# Fitting a nanobody to NADH-quinone oxidoreductase subunit C

A protein surface that mixes charged and nonpolar groups poses an awkward problem: a binder must cover the nonpolar patches while compensating the polar groups for the water they lose. The site considered here, on NADH-quinone oxidoreductase subunit C from Bacteroidota, spread such a mixture across a helix, strands and loops.

Target sequence: MINNQTLVEEISGQFGEKVRGFEENSGILSFVASPEDLLDIVSFLKEHPVLKFNFLTDITGIHFPDNEGAEFCSLYMLHSWENRIRVRIRVFLSKDNLEVPSLTPIFKGADWMEREAFDFYGIIYTGHPNLKRILNMEDMDYHPMRKEYALEDPTRRDKIDDLFGR

Starting nanobody (VHH) sequence: DVQLVESGGGLVQAGGSLRLSCAASGFTVSSANMYWGRQAPGKGREWVSDILKDEGIQYYASSVKGRFTISRDNAKNTLYLQMNNLKPEDTALYYCVKQSDNPYYPFDNVWGQGTQVTVSS

Backbone model:
Amino acid sequence: MINNQTLVEEISGQFGEKVRGFEENSGILSFVASPEDLLDIVSFLKEHPVLKFNFLTDITGIHFPDNEGAEFCSLYMLHSWENRIRVRIRVFLSKDNLEVPSLTPIFKGADWMEREAFDFYGIIYTGHPNLKRILNMEDMDYHPMRKEYALEDPTRRDKIDDLFGR
Amino acid sequence: DVQLVESGGGLVQAGGSLRLSCAASGFTVSSANMYWGRQAPGKGREWVSDILKDEGIQYYASSVKGRFTISRDNAKNTLYLQMNNLKPEDTALYYCVKQSDNPYYPFDNVWGQGTQVTVSS
């Protein structure tokens, strides 16, 4: 049976120091990867003959305005349906460089999820075949899920991540 | 200033046991993800075991699972690696590592100088 221990063994065995920041939240393993390593890691998880992470269930963003130099995070949820296990990948990005490789070469379903994250957060998924705004077509510089655009309380009462869910 | 000082290495016969210690300063061991790595002669660095911050969830490399136990003592601010049933292939310089908690540099870890473990047949 595949569990989080096995998943950490396989990921750490293959990628060593390129993966870090392991956490478990509600039984779901999460780790941090650099943008440069994302495609290799996702391909490994999908193509691994035992792990078989063959479903990309979600791509979204988080904005951390107080996190200077890593103010944004692109989040990926992968699912191995056969093994009934999920894993979350976190890729931190600077507001001065919001680029991360598109997963569309690996998962066709990434297309619309990356377009949505781009529309909400301004995260640029490099290599995406048609990266354009879905929800805010009039203003490419306005990204409604960034905390600097929060409508009410930008510090304590800002729950935009939770309220807008999707 | 973050510092990590490993101790407890030495020469031991196959099947024997050692306990490595990593005395930490400049941070609280429970507030960071910590791990042990090792480097055998002529080989690259190899991950051995993690202990996560806060609740202390533990992970092990397949080569040491069932034989090694990672732990920490928050009162002494010290990380441990209990190594049982040692094999000659466990011979290596063992490093204590504090994983970065800096989101700008998530891979900018702090390494100790290491402690030598030599397992004779």

All structures were computed rather than measured, so every effect on binding is a prediction. Numbering runs sequentially along each chain.

In the starting model, the nanobody used all three complementarity-determining regions (CDRs) and part of its framework. Each trial made substitutions in the best binder so far, called the reference.

## Trial 1: Tyr104 to Thr

The Tyr104 to Thr variant was set against the starting design, and its predicted binding was superior. In CDR3, tyrosine had rested against target Asn67. Threonine instead hydrogen-bonded to the backbone of target Glu68 and packed against Gly69, while binder Pro103 gained contact with target Phe92. A hydroxyl on a short side chain apparently suited this target loop. The variant became the reference.

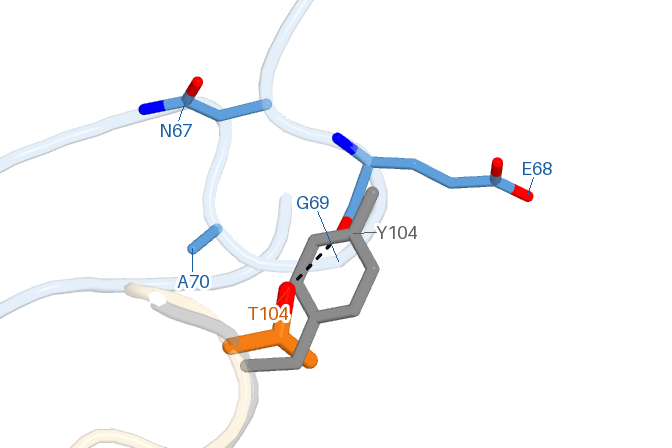
Tyr104 to Thr, with the old side chain gray, the new one orange, and target Asn67, Glu68, Gly69 and Ala70 blue. Throughout, dashed lines are the polar contacts of just the one model drawn; the discussion ignores those that don't recur across predictions.

## Trial 2: Tyr59 to Leu and Pro103 to Tyr

Modelled with the target, the variant carrying Tyr59 to Leu and Pro103 to Tyr seemed a far weaker binder. In CDR2, Tyr59 had lain against Gln5 and Val8 of the target helix and hydrogen-bonded to target Glu24. Leucine could not supply that bond, and tyrosine added bulk where Pro103 had met target Phe92. No reliable pose emerged, and neither substitution could be singled out.

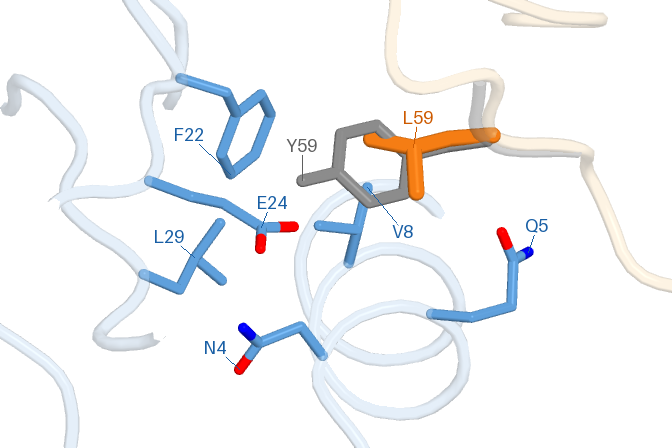
Tyr59 to Leu, overlaid on the earlier pose near target Gln5, Val8 and Glu24.

## Trial 3: Tyr35 to His

Following Tyr35 to His, the complex showed severely impaired predicted binding. This CDR1 tyrosine had packed against target Arg20. The smaller, more polar histidine ring may have been a poorer partner for arginine, although the variant could not be placed with confidence.

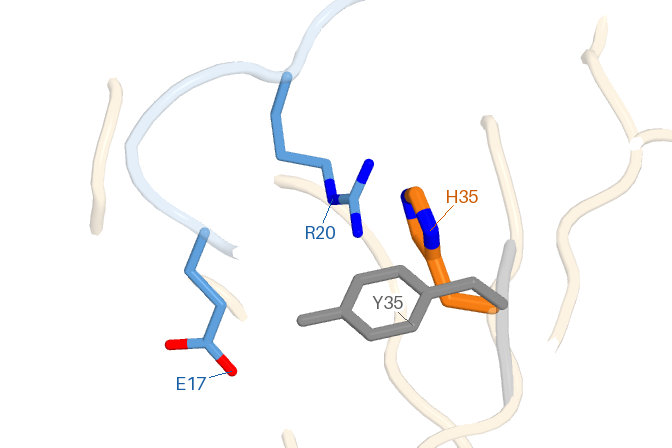
Tyr35 to His, overlaid on the earlier pose beside target Glu17 and Arg20.

## Trial 4: Tyr59 to Thr

The Tyr59 to Thr substitution greatly compromised predicted affinity, and the binding geometry became uncertain. Threonine kept a hydroxyl but was probably too short to cover target Gln5 and Val8 while reaching Glu24. Here, replacing Tyr59 was enough by itself to cause a large loss.

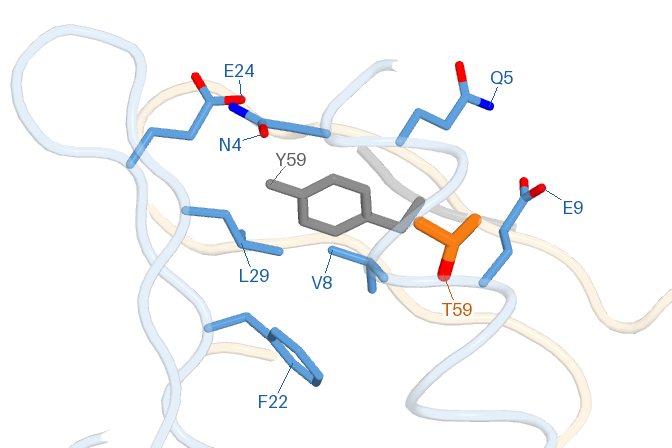
Tyr59 to Thr, with target Gln5, Val8, Phe22 and Glu24.

## Trial 5: Tyr59 to Val and Thr104 to Tyr

With Tyr59 to Val and Thr104 to Tyr, the nanobody was expected to bind far worse. No dependable pose was found. Valine lacked the ring and hydroxyl that had engaged the target helix and Glu24, and restoring Tyr104 removed the threonine that had bonded to target Glu68. Earlier trials suggested that both contributed.

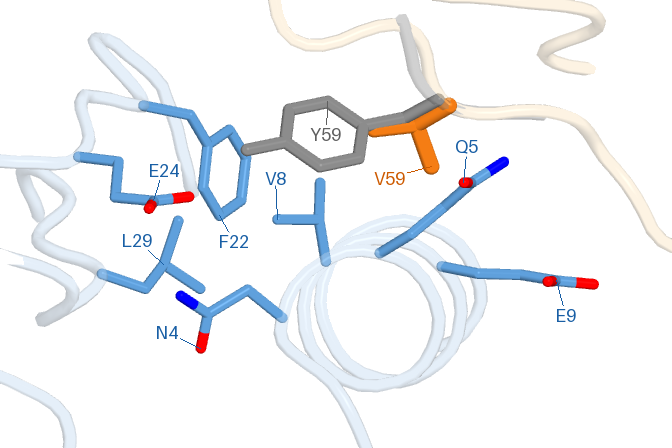
Tyr59 to Val, with target Gln5, Val8, Glu9 and Glu24.

## Trial 6: Pro103 to Trp and Phe107 to Lys

Against the reference, the variant with Pro103 to Trp and Phe107 to Lys was predicted to bind much more weakly. In CDR3, Phe107 had covered a broad target patch, Glu17 through Arg20 and Val32 through Ser34. Lysine exchanged that flat ring for a flexible, charged chain, while tryptophan may have crowded target Phe92. The model gave no trustworthy arrangement, and the effects could not be separated.

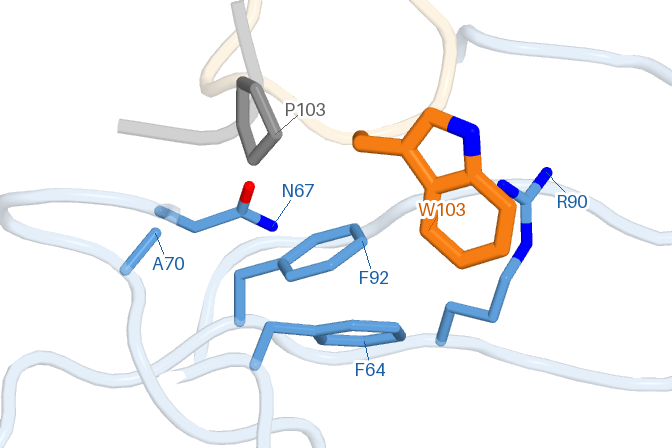
Pro103 to Trp, overlaid on the earlier pose near target Phe64, Ala70 and Phe92.

## Trial 7: Asp50 to Val and Gln99 to Tyr

When Asp50 to Val and Gln99 to Tyr were tested together against the reference, computed binding was far inferior. Asp50 in CDR2 had formed a salt bridge with target Arg20. Gln99 in CDR3 had lain along the same arginine and hydrogen-bonded to the backbone of target Gly21. Lost charge, added bulk or both could have been responsible, but the variant's placement was unresolved.

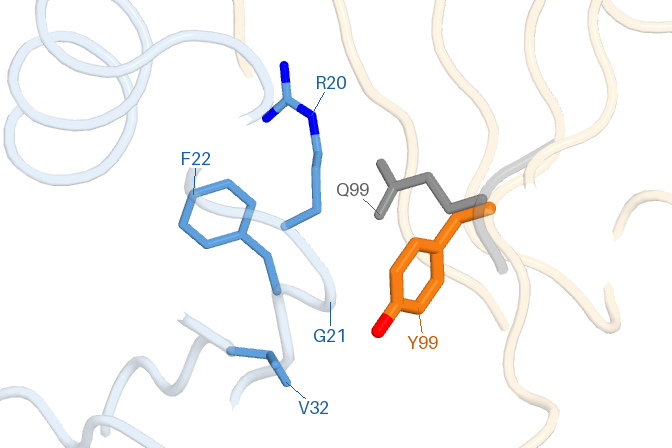
Gln99 to Tyr, overlaid on the earlier pose near target Arg20, Gly21 and Phe22.

## Trial 8: Glu55 to Gly and Gln99 to Glu

In the modelled complex, Glu55 to Gly with Gln99 to Glu appeared to make a far stronger binder. Position 55, in CDR2, had no persistent target contact before or after. Glu99 kept glutamine's packing against target Arg20 and its bond to the Gly21 backbone, and added a salt bridge to Arg20. A complementary charge in nearly the same shape offered a likely explanation, although this pair alone could not establish it. Both substitutions entered the new reference.

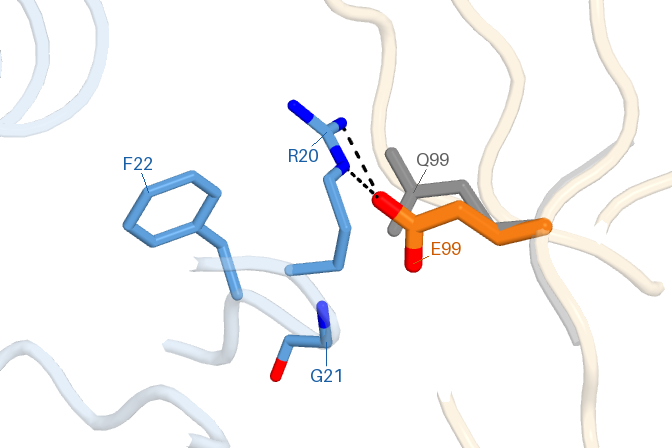
Gln99 to Glu, with target Arg20, Gly21 and Phe22.

## Trial 9: Glu99 to Gln

After the reversion of Glu99 to Gln, predicted binding was sharply impaired. Glutamine still touched target Arg20 and bonded to Gly21, but the salt bridges to Arg20 from binder positions 99 and 50 disappeared. Because Gly55 remained, this comparison isolated the value of the carboxylate at position 99. The reference kept Glu99.

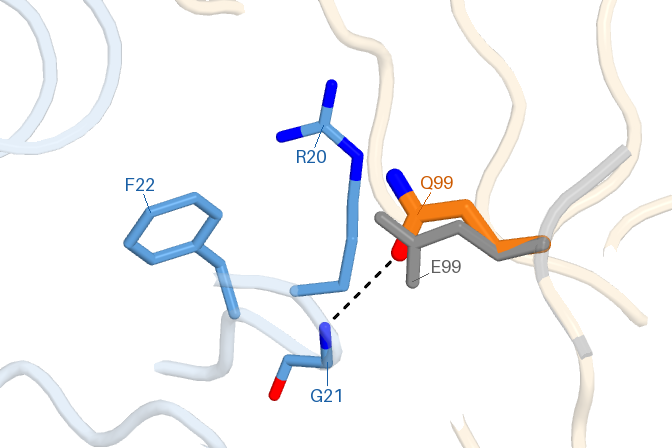
Glu99 to Gln, with target Arg20, Gly21 and Phe22.

## Trial 10: Phe107 to Glu

The Phe107 to Glu substitution reduced computed affinity. The ring had contacted target Lys18 through Arg20 and Val32 through Ser34, whereas glutamate found no lasting partner despite the nearby positive charges. Neighboring CDR3 contacts rearranged, and binder Glu99 lost its packing against target Arg20. This patch seemed to need nonpolar coverage more than another acid.

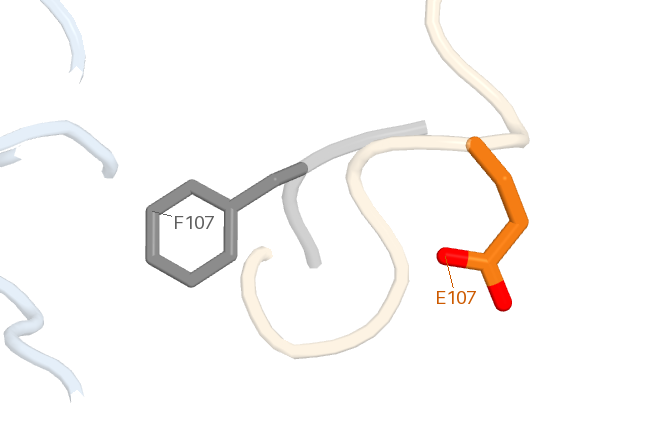
Phe107 to Glu, with the earlier binder overlaid on the new pose and no target residue near enough to draw.

## Trial 11: Glu99 to Trp and Phe107 to Met

The variant with Glu99 to Trp and Phe107 to Met was predicted to bind far worse. Tryptophan removed a charge paired with target Arg20, and methionine, though nonpolar, lacked phenylalanine's flat face. No credible pose resulted, and methionine's share of the loss remained unknown.

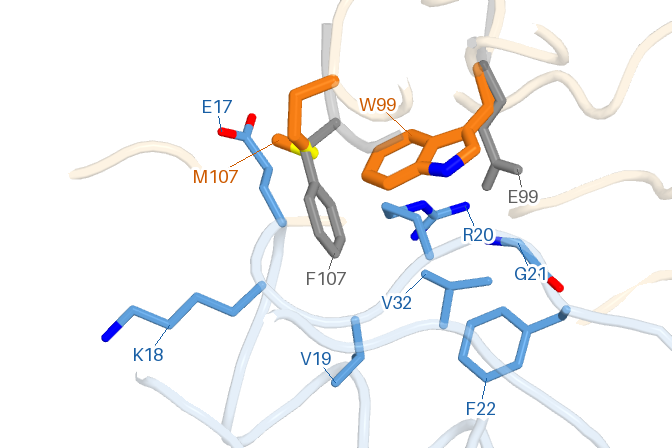
Glu99 to Trp and Phe107 to Met, overlaid on the earlier pose near target Lys18, Arg20 and Val32.

## Trial 12: Leu52 to Val and Gln58 to Met

Relative to the reference, Leu52 to Val with Gln58 to Met gave much weaker modelled binding. Both lay in CDR2. The shorter valine lost leucine's contact with target Phe22, while Met58 made a backbone hydrogen bond to target Gln5, which glutamine had only grazed. Among other changes, binder Ile57 and Tyr59 lost their contacts with target Glu24. The pair may have unsettled the seating of CDR2.

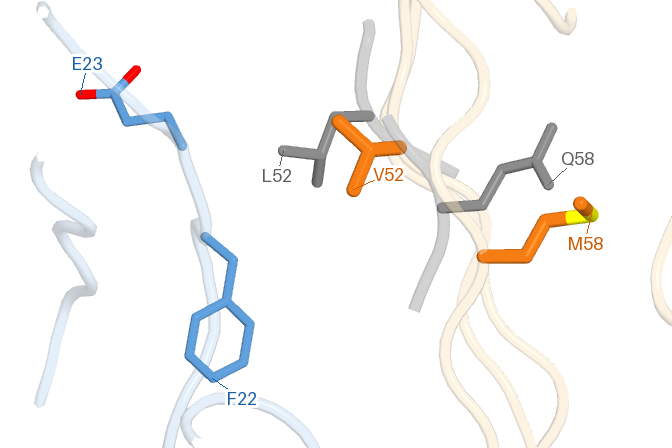
Leu52 to Val and Gln58 to Met, with target Phe22 and Glu23.

## Trial 13: Thr104 to Tyr and Phe107 to Arg

The variant with Thr104 to Tyr and Phe107 to Arg was compared with the reference, and its predicted binding was inferior. Tyr104 leaned on target Ala70, giving up threonine's contacts with Glu68 and Gly69. Arg107 made no stable contact, perhaps because its charge was unwelcome beside target Lys18 and Arg20. Either change could have contributed.

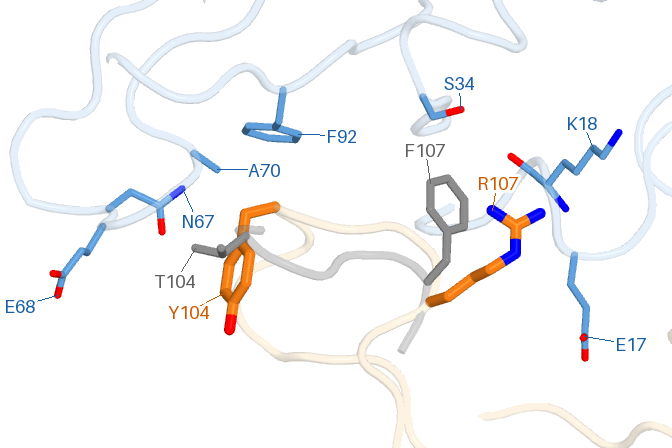
Thr104 to Tyr and Phe107 to Arg, with target Lys18, Ser34, Glu68 and Ala70.

## Trial 14: Phe107 to Ser

Modelled in complex, the Phe107 to Ser variant seemed a weaker binder. Serine left the ring's patch uncovered. Target Arg20 gained contacts with binder Thr104 and Pro106, but lost its salt bridge to Asp50 and its packing with Tyr35 and Glu99. Phenylalanine may therefore have helped hold the arginine among its partners.

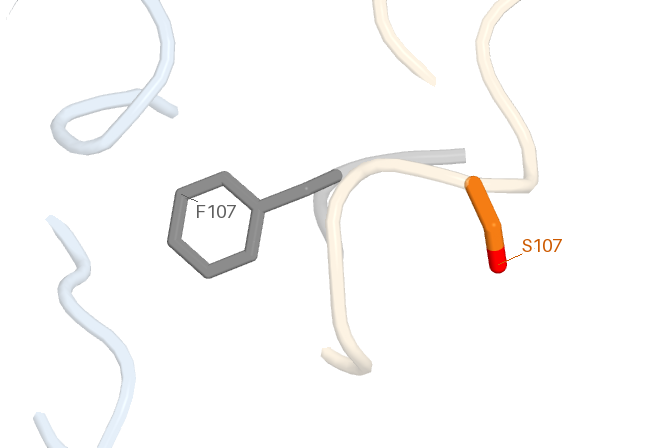
Phe107 to Ser, with the earlier binder overlaid on the new pose and no target residue within drawing range.

## Trial 15: Tyr59 to Phe and Pro103 to Leu

Following Tyr59 to Phe and Pro103 to Leu, computed binding was impaired. The pose shifted, and Phe59 touched target Val8, Glu9 and Phe22, without tyrosine's contact with Gln5 or bond to Glu24. Leu103 kept contact with target Phe92 but exchanged Ala70 for Val32. The tyrosine hydroxyl may have helped align the binder, although Leu103 could also have driven the shift.

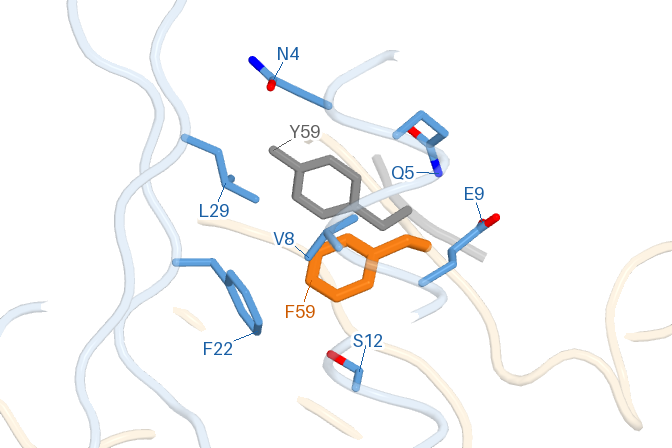
Tyr59 to Phe, with target Gln5, Val8, Glu9 and Phe22.

## Trial 16: Tyr59 to Arg and Glu99 to Tyr

Together, Tyr59 to Arg and Glu99 to Tyr severely compromised predicted affinity, leaving no well-defined pose. Arginine could in principle have paired with target Glu24, but probably fitted the helix less well than a ring. Tyr99 could not preserve the salt bridge to target Arg20. Their separate costs were unknown.

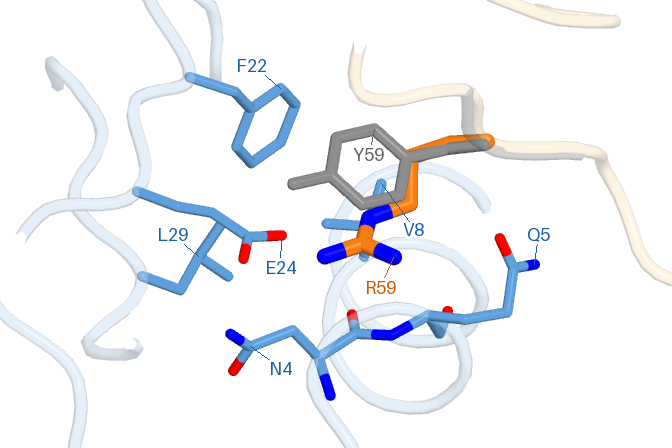
Tyr59 to Arg, overlaid on the earlier pose near target Gln5, Val8 and Glu24.

## Trial 17: Phe107 to Asn

The Phe107 to Asn variant was expected to bind worse. The small amide kept none of the ring's contacts, presumably offering too little nonpolar surface. Nearby, binder Pro106 parted from target Val32 and binder Thr104 lost its bond to target Glu68, suggesting that the ring also supported the surrounding loop.

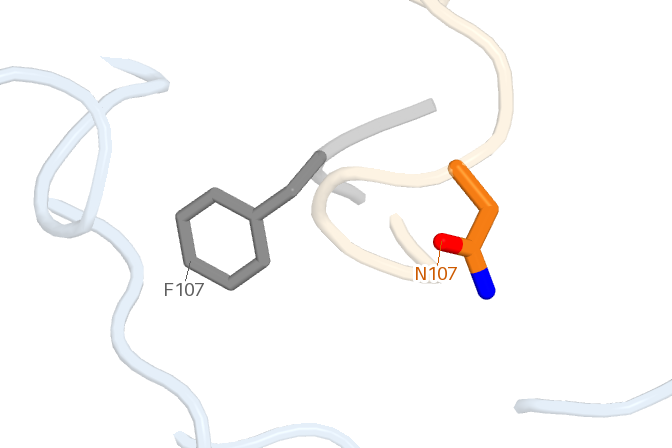
Phe107 to Asn, with the earlier binder overlaid on the new pose and no target residue close enough to show.

## Trial 18: Asn33 to Gln and Phe107 to Trp

Against the reference, the variant with Asn33 to Gln and Phe107 to Trp was predicted to bind far more weakly. In CDR1, Gln33 preserved asparagine's hydrogen bond to the backbone of target Phe22. Trp107 covered most of phenylalanine's patch and hydrogen-bonded to target Ser34. Binder Thr104 gained packing against target Glu68, while binder Pro103 left target Phe92. These modest changes did not explain so large a loss.

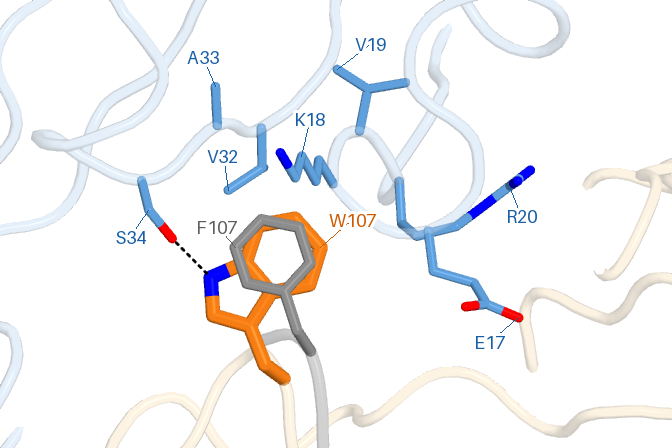
Phe107 to Trp, with target Lys18, Arg20, Val32 and Ser34.

## The final design: Glu55 to Gly, Gln99 to Glu and Tyr104 to Thr

The best design was the reference established in trial 8. Its interface was modelled with confidence, and it was predicted to bind far better than the starting nanobody.

Final sequence: DVQLVESGGGLVQAGGSLRLSCAASGFTVSSANMYWGRQAPGKGREWVSDILKDGGIQYYASSVKGRFTISRDNAKNTLYLQMNNLKPEDTALYYCVKESDNPTYPFDNVWGQGTQVTVSS

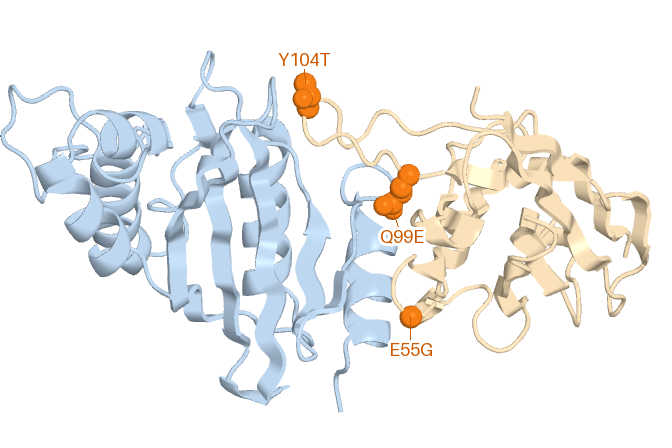
The final complex, with the target pale blue, the binder pale orange and the side chains that differ from the start as orange spheres.

## What the target asked of a binder

The predictions favored surrounding target Arg20 with acids and aromatic rings: binder Glu99 and Asp50 for salt bridges, and Tyr35 and Phe107 for packing. Single substitutions supported each choice except Asp50, which was changed only in a pair. At position 107, phenylalanine outperformed acidic and small polar residues, and no pair containing a basic or another nonpolar replacement matched it.

Elsewhere, the models favored tyrosine at binder position 59, with its ring on the target helix and its hydroxyl toward target Glu24, and threonine over tyrosine at 104, beside the target Glu68 backbone. Support for keeping binder Asn33, Leu52 and Pro103 came only from paired substitutions, and Gly55 had no demonstrated benefit of its own. The changes to avoid, on these predictions, were neutralizing Glu99, shrinking Tyr35 or Tyr59, and trading the Phe107 ring for a charged or small polar side chain.